# Side-chain chemistry at a helical site on a TerB family protein

The site poses a problem of mixed chemistry: a helical binder must cover aliphatic and aromatic side chains while accommodating the charges among them. The target is a TerB family tellurite resistance protein from Betaproteobacteria, possibly a single domain of it. All structures and effects on binding described here are computed, not measured.

Target: MNTKEDQLCMDVLAAIAWADGEVSVAEAEKVIDLIDRMEYVDHHRVQEAMFVPHNAPSVAQLGTLEKKMRVRLLHDAYVVADFCGGVDAAELEIVKTLAGTVVDPERWPEVLACLKVYADYEHAAERLWGVTHLG

Starting minibinder: MEEEERERVSSLFKDISLEALEEMADGSDAEKAAERSKRLAQIVMDFLDTGDIEEFERQLEEVEAE

In silico complex, binder last:
Amino acid sequence: MNTKEDQLCMDVLAAIAWADGEVSVAEAEKVIDLIDRMEYVDHHRVQEAMFVPHNAPSVAQLGTLEKKMRVRLLHDAYVVADFCGGVDAAELEIVKTLAGTVVDPERWPEVLACLKVYADYEHAAERLWGVTHLG
Amino acid sequence: MEEEERERVSSLFKDISLEALEEMADGSDAEKAAERSKRLAQIVMDFLDTGDIEEFERQLEEVEAE
Repeated sequence: MNTKEDQLCMDVLAAIAWADGEVSVAEAEKVIDLIDRMEYVDHHRVQEAMFVPHNAPSVAQLGTLEKKMRVRLLHDAYVVADFCGGVDAAELEIVKTLAGTVVDPERWPEVLACLKVYADYEHAAERLWGVTHLG
Repeated sequence: MEEEERERVSSLFKDISLEALEEMADGSDAEKAAERSKRLAQIVMDFLDTGDIEEFERQLEEVEAE
């Protein structure tokens, strides 16, 4: 993965965090810590992105990522959305747009169910252990 | 030891979950990938109910072996 691909991924993740219009410094720091553990090559760039409002990258821009990278980003985008206090409509729209670049629209319900399974695991681990793998 | 086990099973779960997404995207085994995702959902529900990390890991290994 190169710097340009990382920038696109960071822009998507930041757009999800900014979907509500404002991000406190404390919320931004927690999201940055979350994304750092996702091990993107140029992850320190998310710190810059999180302090400037962002629109999600276009479908054309996302198309420059390899499909395997778009799938990984799809997973990570849902994790960020769920971390920010449950997935609202604006966040879900960004995730759905990204999913549309990797699967046929008719499969969205199955993709969403799969994304939720990982989030459910993190919540189960948090409840049972007091921390997730993130922590 | 307990933290190391938690990290191992979390990594295994993430790997299996990502593979299911990739298979859905490839389309070659999308139906099987959807069934695998449903199995993972049940495994998570059982894990929340019992707290049994050893059984959780065993079930994940069965899914991975398919």

Mutations are always in the 66-residue binder, and residues numbered 67 or higher belong to the target. Each variant is made from the running best and compared with it.

## Helix 1 and the facing side of helix 2

L21I/E22Q, in helix 1, is predicted to destabilize the complex greatly. I21 retains the leucine's contacts with target H75, C114 and L115 and adds V71 and L74, but Q22 only grazes K68 and V71, against which the glutamate packs. Either mutation could be responsible.

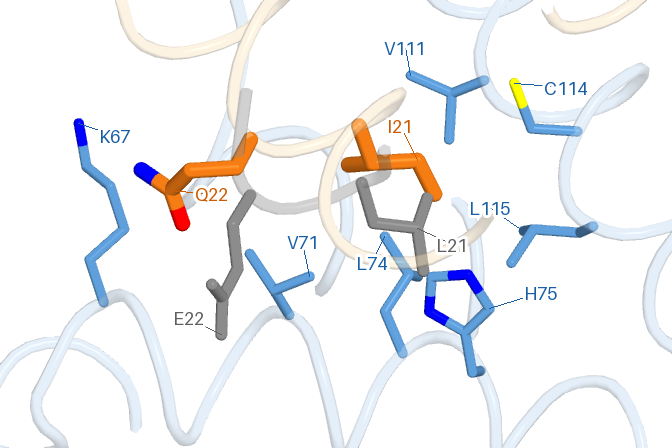
L21I/E22Q near target V71, H75, C114 and L115, with old side chains gray, new ones orange and target residues blue. Dashes in these pictures mark polar contacts in a single prediction; only those that persist from model to model count as bonds in the text.

With E7V/S37F, the modelled interface improves, and this variant becomes the running best. In helix 1, V7 gives up the glutamate's packing on target H133 and only brushes L134. In helix 2, F37 reaches V117 as well as the serine's partner, C114. Covering this nonpolar patch with a ring plausibly helps, although the mutations are not separated.

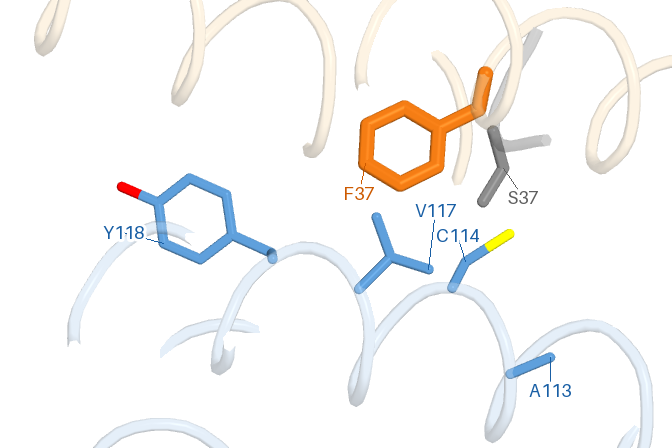
S37F beside target C114 and V117.

Predicted affinity falls sharply with A25Q/D26Y, at the end of helix 1. In the running best, A25 packs against target V102 and D26 forms a salt bridge with K67. The variant cannot be placed confidently, so crowding and loss of the charge pair are only possible explanations.

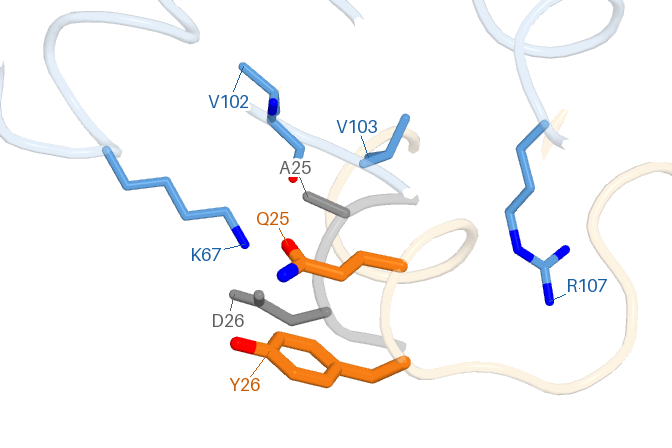
A25Q/D26Y near target K67 and V102.

K14N/S17K/E22Q, along helix 1, makes the modelled interface deteriorate severely, again leaving no reliable pose. Beforehand, K14 lies against target H75 and Y118 and pairs with D76, S17 hydrogen-bonds to H75, and E22 touches V71. Asparagine cannot preserve the salt bridge, and lysine may be too long for position 17.

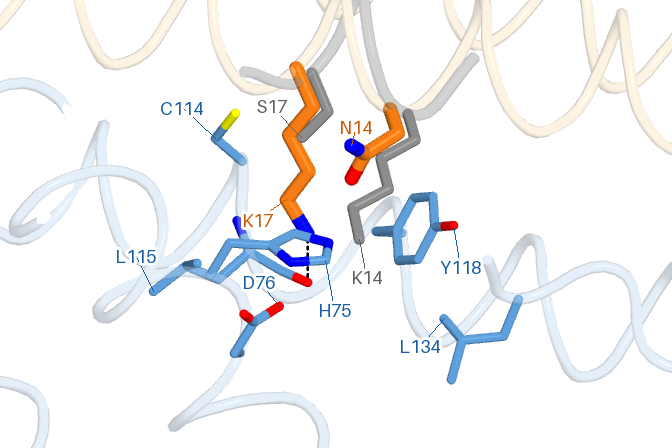
K14N and S17K near target H75, D76 and Y118.

## The connecting loop and the two ends of the interface

G27D/A41M/L48H is predicted to be strongly destabilizing. The loop glycine's backbone hydrogen bond to target R107 is lost, while M41 in helix 2 gains packing on V117. H48 remains among Y121, L128 and W129, exchanging A124 for A125. A polar ring may suit this hydrophobic surface poorly, and the loop may need glycine's flexibility.

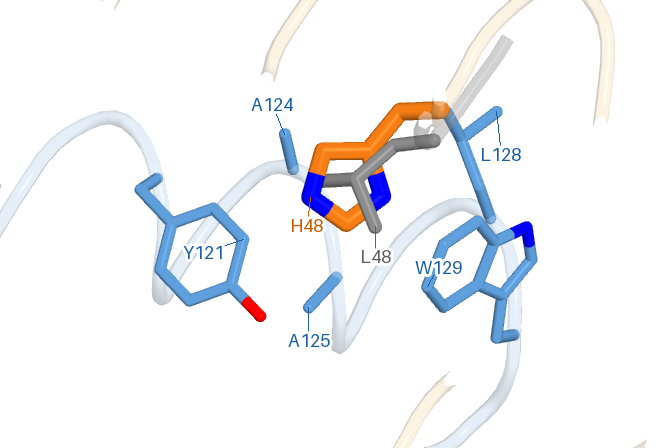
L48H among target Y121, A124, A125, L128 and W129.

For R6E/E22D, both in helix 1, predicted affinity drops steeply. E6 still lies on target W129 and adds a hydrogen bond to H133, whereas the shorter D22 nearly loses V71. Binder hydrogen bonds from S17 to H75 and G27 to R107 also disappear. A cation may suit the tryptophan ring better than a carboxylate does.

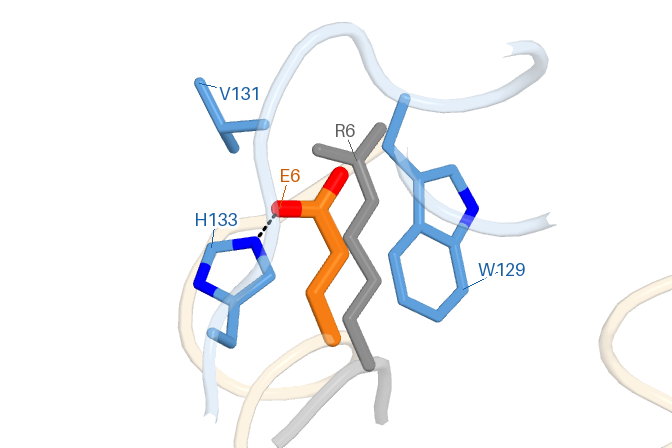
R6E near target W129 and H133.

R6K/E22Q/A34L is predicted to stabilize the complex and is carried forward as the running best. K6 preserves the positive charge and the packing on target W129, while Q22 makes little contact. In helix 2, L34 extends the alanine's contact with E110 to A113 and C114. This added nonpolar coverage is the likeliest, though unproven, source of the gain.

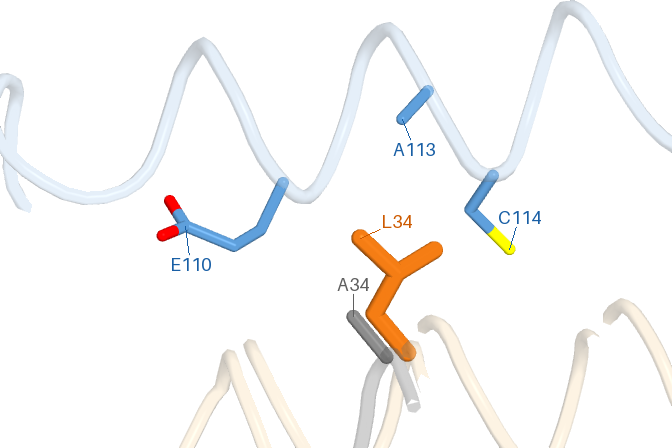
A34L beside target E110, A113 and C114.

## The middle of helix 1 and the surface around Y121

L21I/M24I leaves predicted affinity essentially unchanged, so the running best stands. I21 keeps target H75 but trades C114 and L115 for V71. I24 retains the methionine's packing on E110 and V111 and its backbone hydrogen bond to R107, and picks up C114, possibly compensating for its neighbour.

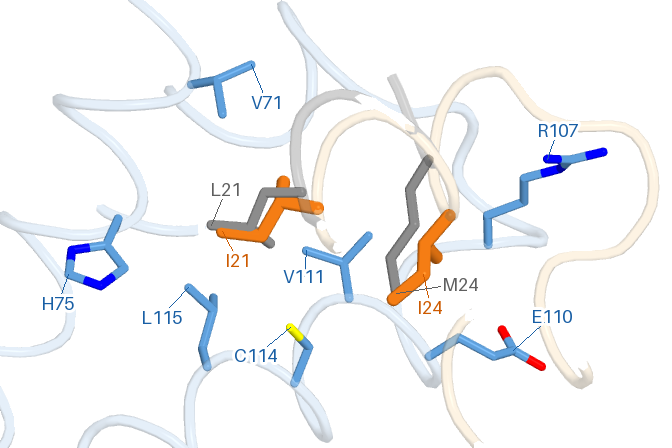
L21I/M24I near target V71, H75, V111 and C114.

The modelled interface deteriorates markedly with K6E/L48I. E6 stays on target W129, but I48 touches only L128, abandoning the leucine's contacts with Y121, A124, A125 and W129. The binder's K14 also loses its salt bridge to D76. Branching close to the backbone may fit poorly at 48, although the charge reversal is also suspect.

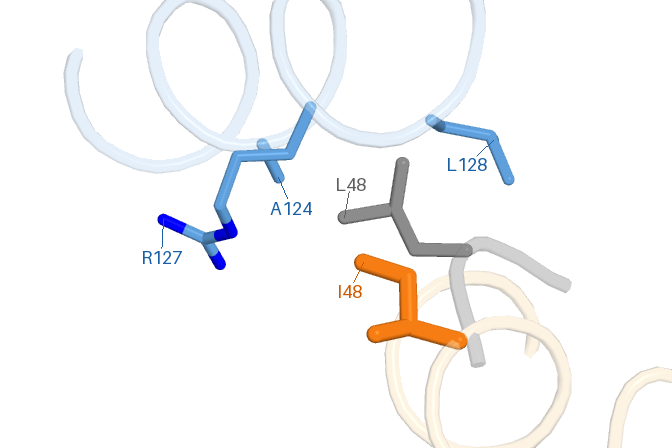
L48I near target A124, R127 and L128, with the old binder superposed on the new pose.

K14Y/L34N/L48F brings a large fall in predicted affinity. Y14 adds contacts with target H133 and L134 but reduces the D76 salt bridge to a hydrogen bond. N34 scarcely reaches E110, A113 and C114, while F48 keeps the leucine's partners and adds L128. The extra aromatic contacts may not repay the lost charge pair and packing.

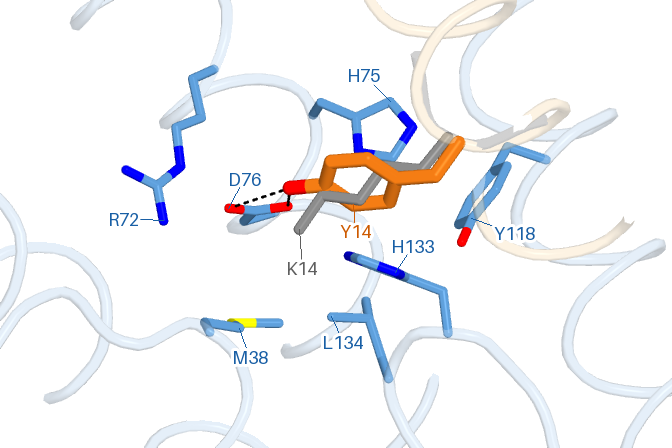
K14Y near target H75, D76, Y118, H133 and L134.

## Helix 1 opposite Y118 and Y121

S10N/S17L/K38R is predicted to destabilize the complex substantially. N10 keeps the serine's hydrogen bonding to target Y121 and adds a bond to the H133 backbone. L17 spreads from Y118 onto H75 and C114, while R38 in helix 2 loses the lysine's contact with V117. Binder L21 shifts from H75, C114 and L115 to V71 and V111, perhaps displaced by the larger residue one turn away.

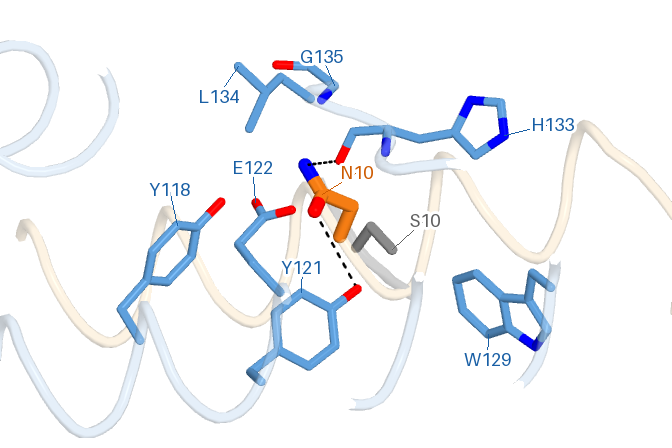
S10N near target Y121, H133 and L134.

With S10N/S11A/E31K, the modelled interface holds about level, and the variant is not retained. N10 reproduces the serine's contacts with target Y121 and L134, and position 11 has no stable partner either way. K31 in helix 2 still packs on E110, and removing the like-charge pairing there brings no evident net benefit.

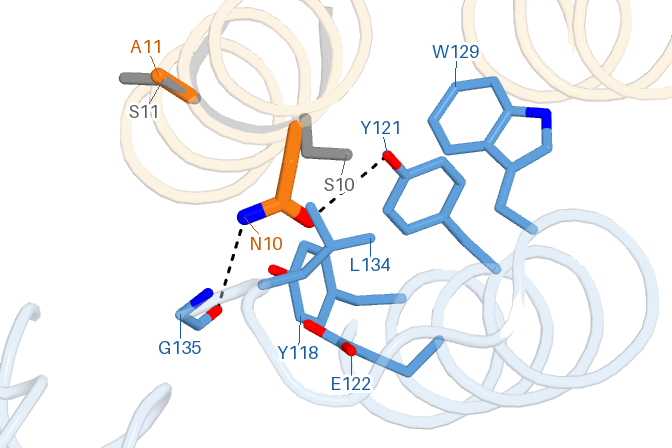
S10N/S11A near target Y121 and L134.

Predicted affinity falls far with S10N/E23D/M45A. N10 still hydrogen-bonds to target Y121 but loses its packing, and D23 forfeits the glutamate's faint contact with R107. In helix 2, A45 cannot reach Y121 and A124 as methionine does. Since N10 is tolerated in the preceding variant, this truncation is a plausible cause.

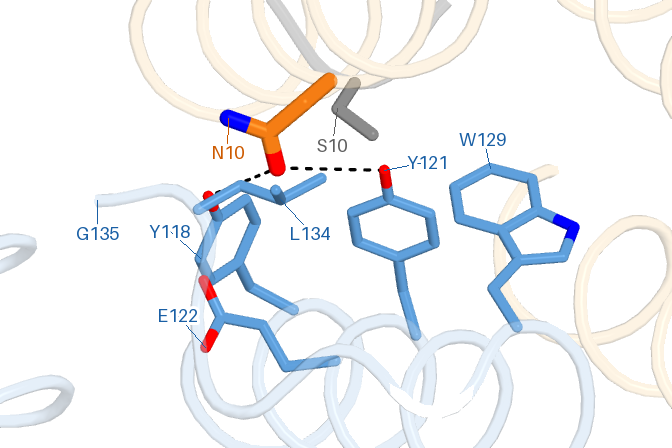
S10N near target Y121 and L134.

## The packing faces of both helices

M24I/V44F is predicted to have little effect on stability, and the running best is kept. I24 again preserves the methionine's contacts and adds target C114. F44, in helix 2, packs on Y121 just as valine does, so the larger ring finds no new partner.

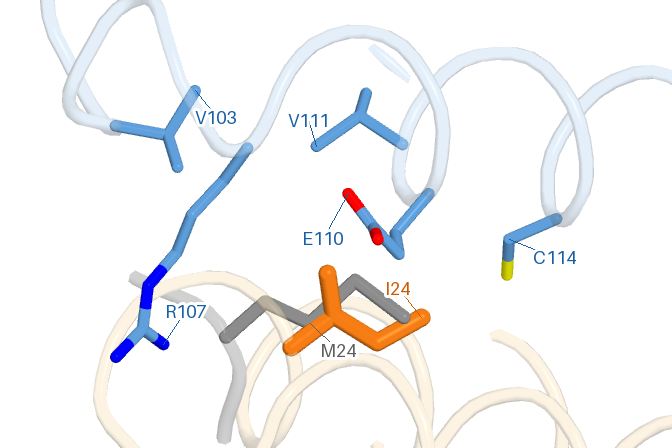
M24I beside target R107, E110, V111 and C114.

The modelled interface deteriorates drastically with L18Q/M24S, and no dependable pose emerges. In the running best, L18 rests on target R72 and H75, and M24 on E110 and V111. Both replacements are polar, suggesting that helix 1 needs hydrophobic bulk at one or both positions.

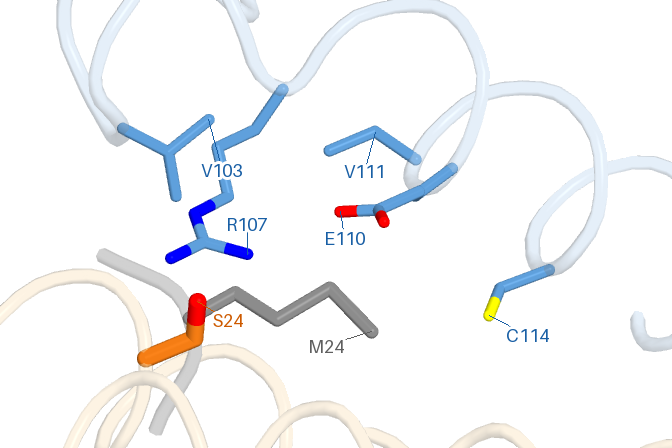
M24S near target R107, E110 and V111.

L21I/A41H is predicted to destabilize the complex considerably. I21 exchanges target H75 for V71. H41 packs on V117, which alanine hardly reaches, while binder M45 loses Y121. Because L21I is tolerated alongside M24I, crowding by the histidine may contribute.

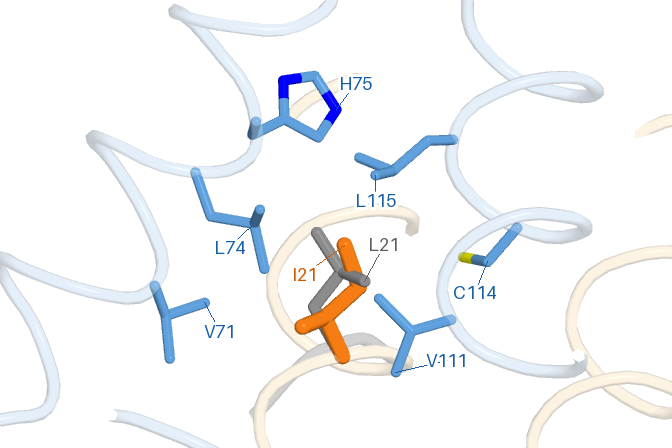
L21I near target V71, H75, C114 and L115.

Predicted affinity falls with E3A/V44I, though less steeply. A3, early in helix 1, loses a marginal contact with target V131, and I44 packs on Y121 as valine does. The contacts do not explain the decline.

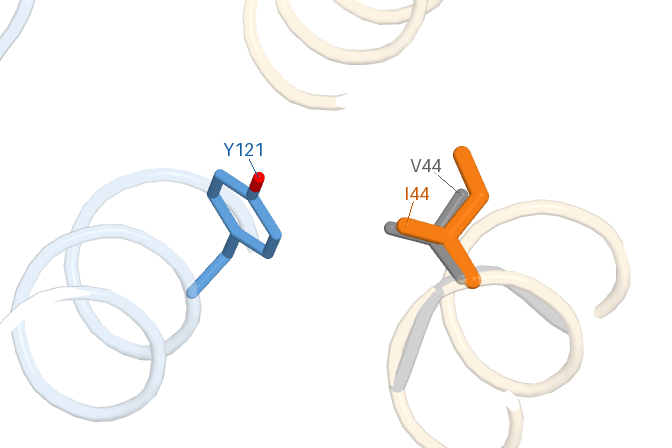
V44I beside target Y121.

## What the target favors

The best design overall carries R6K/E7V/E22Q/A34L/S37F. Its interface is predicted with confidence, and its computed affinity is far above that of the start.

Final minibinder: MEEEEKVRVSSLFKDISLEALQEMADGSDAEKALERFKRLAQIVMDFLDTGDIEEFERQLEEVEAE

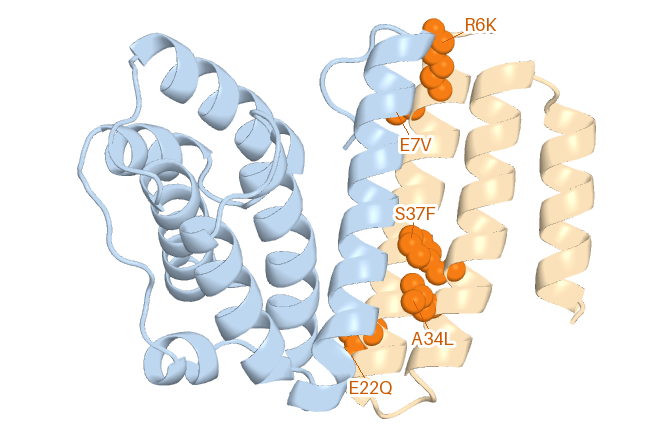
The final complex, with the target pale blue, the binder pale orange and side chains that differ from the start as orange spheres.

Because every variant combines mutations, preferences at single positions remain inferences. The predictions favor continuous hydrophobic coverage. On binder helix 2, this means L34 and F37 over target A113, C114 and V117, and M45 and L48 around Y121 and A124. On helix 1, it means F13 against target Y118 and Y121, L18 and L21 around H75, and methionine or isoleucine at 24 against V111.

The favored polar contacts are binder K14 with target D76, D26 with K67, serine or asparagine at 10 with Y121, and the G27 backbone with R107. Lysine or arginine at 6 suits target W129.

The predictions argue against glutamate at binder position 6, enlarging the small residues at 17, 25, 27 and 41, replacing L48, and putting polar or short side chains at 18, 24, 34 and 45. Additional contacts do not ensure a better modelled complex, particularly when existing packing or a salt bridge is given up.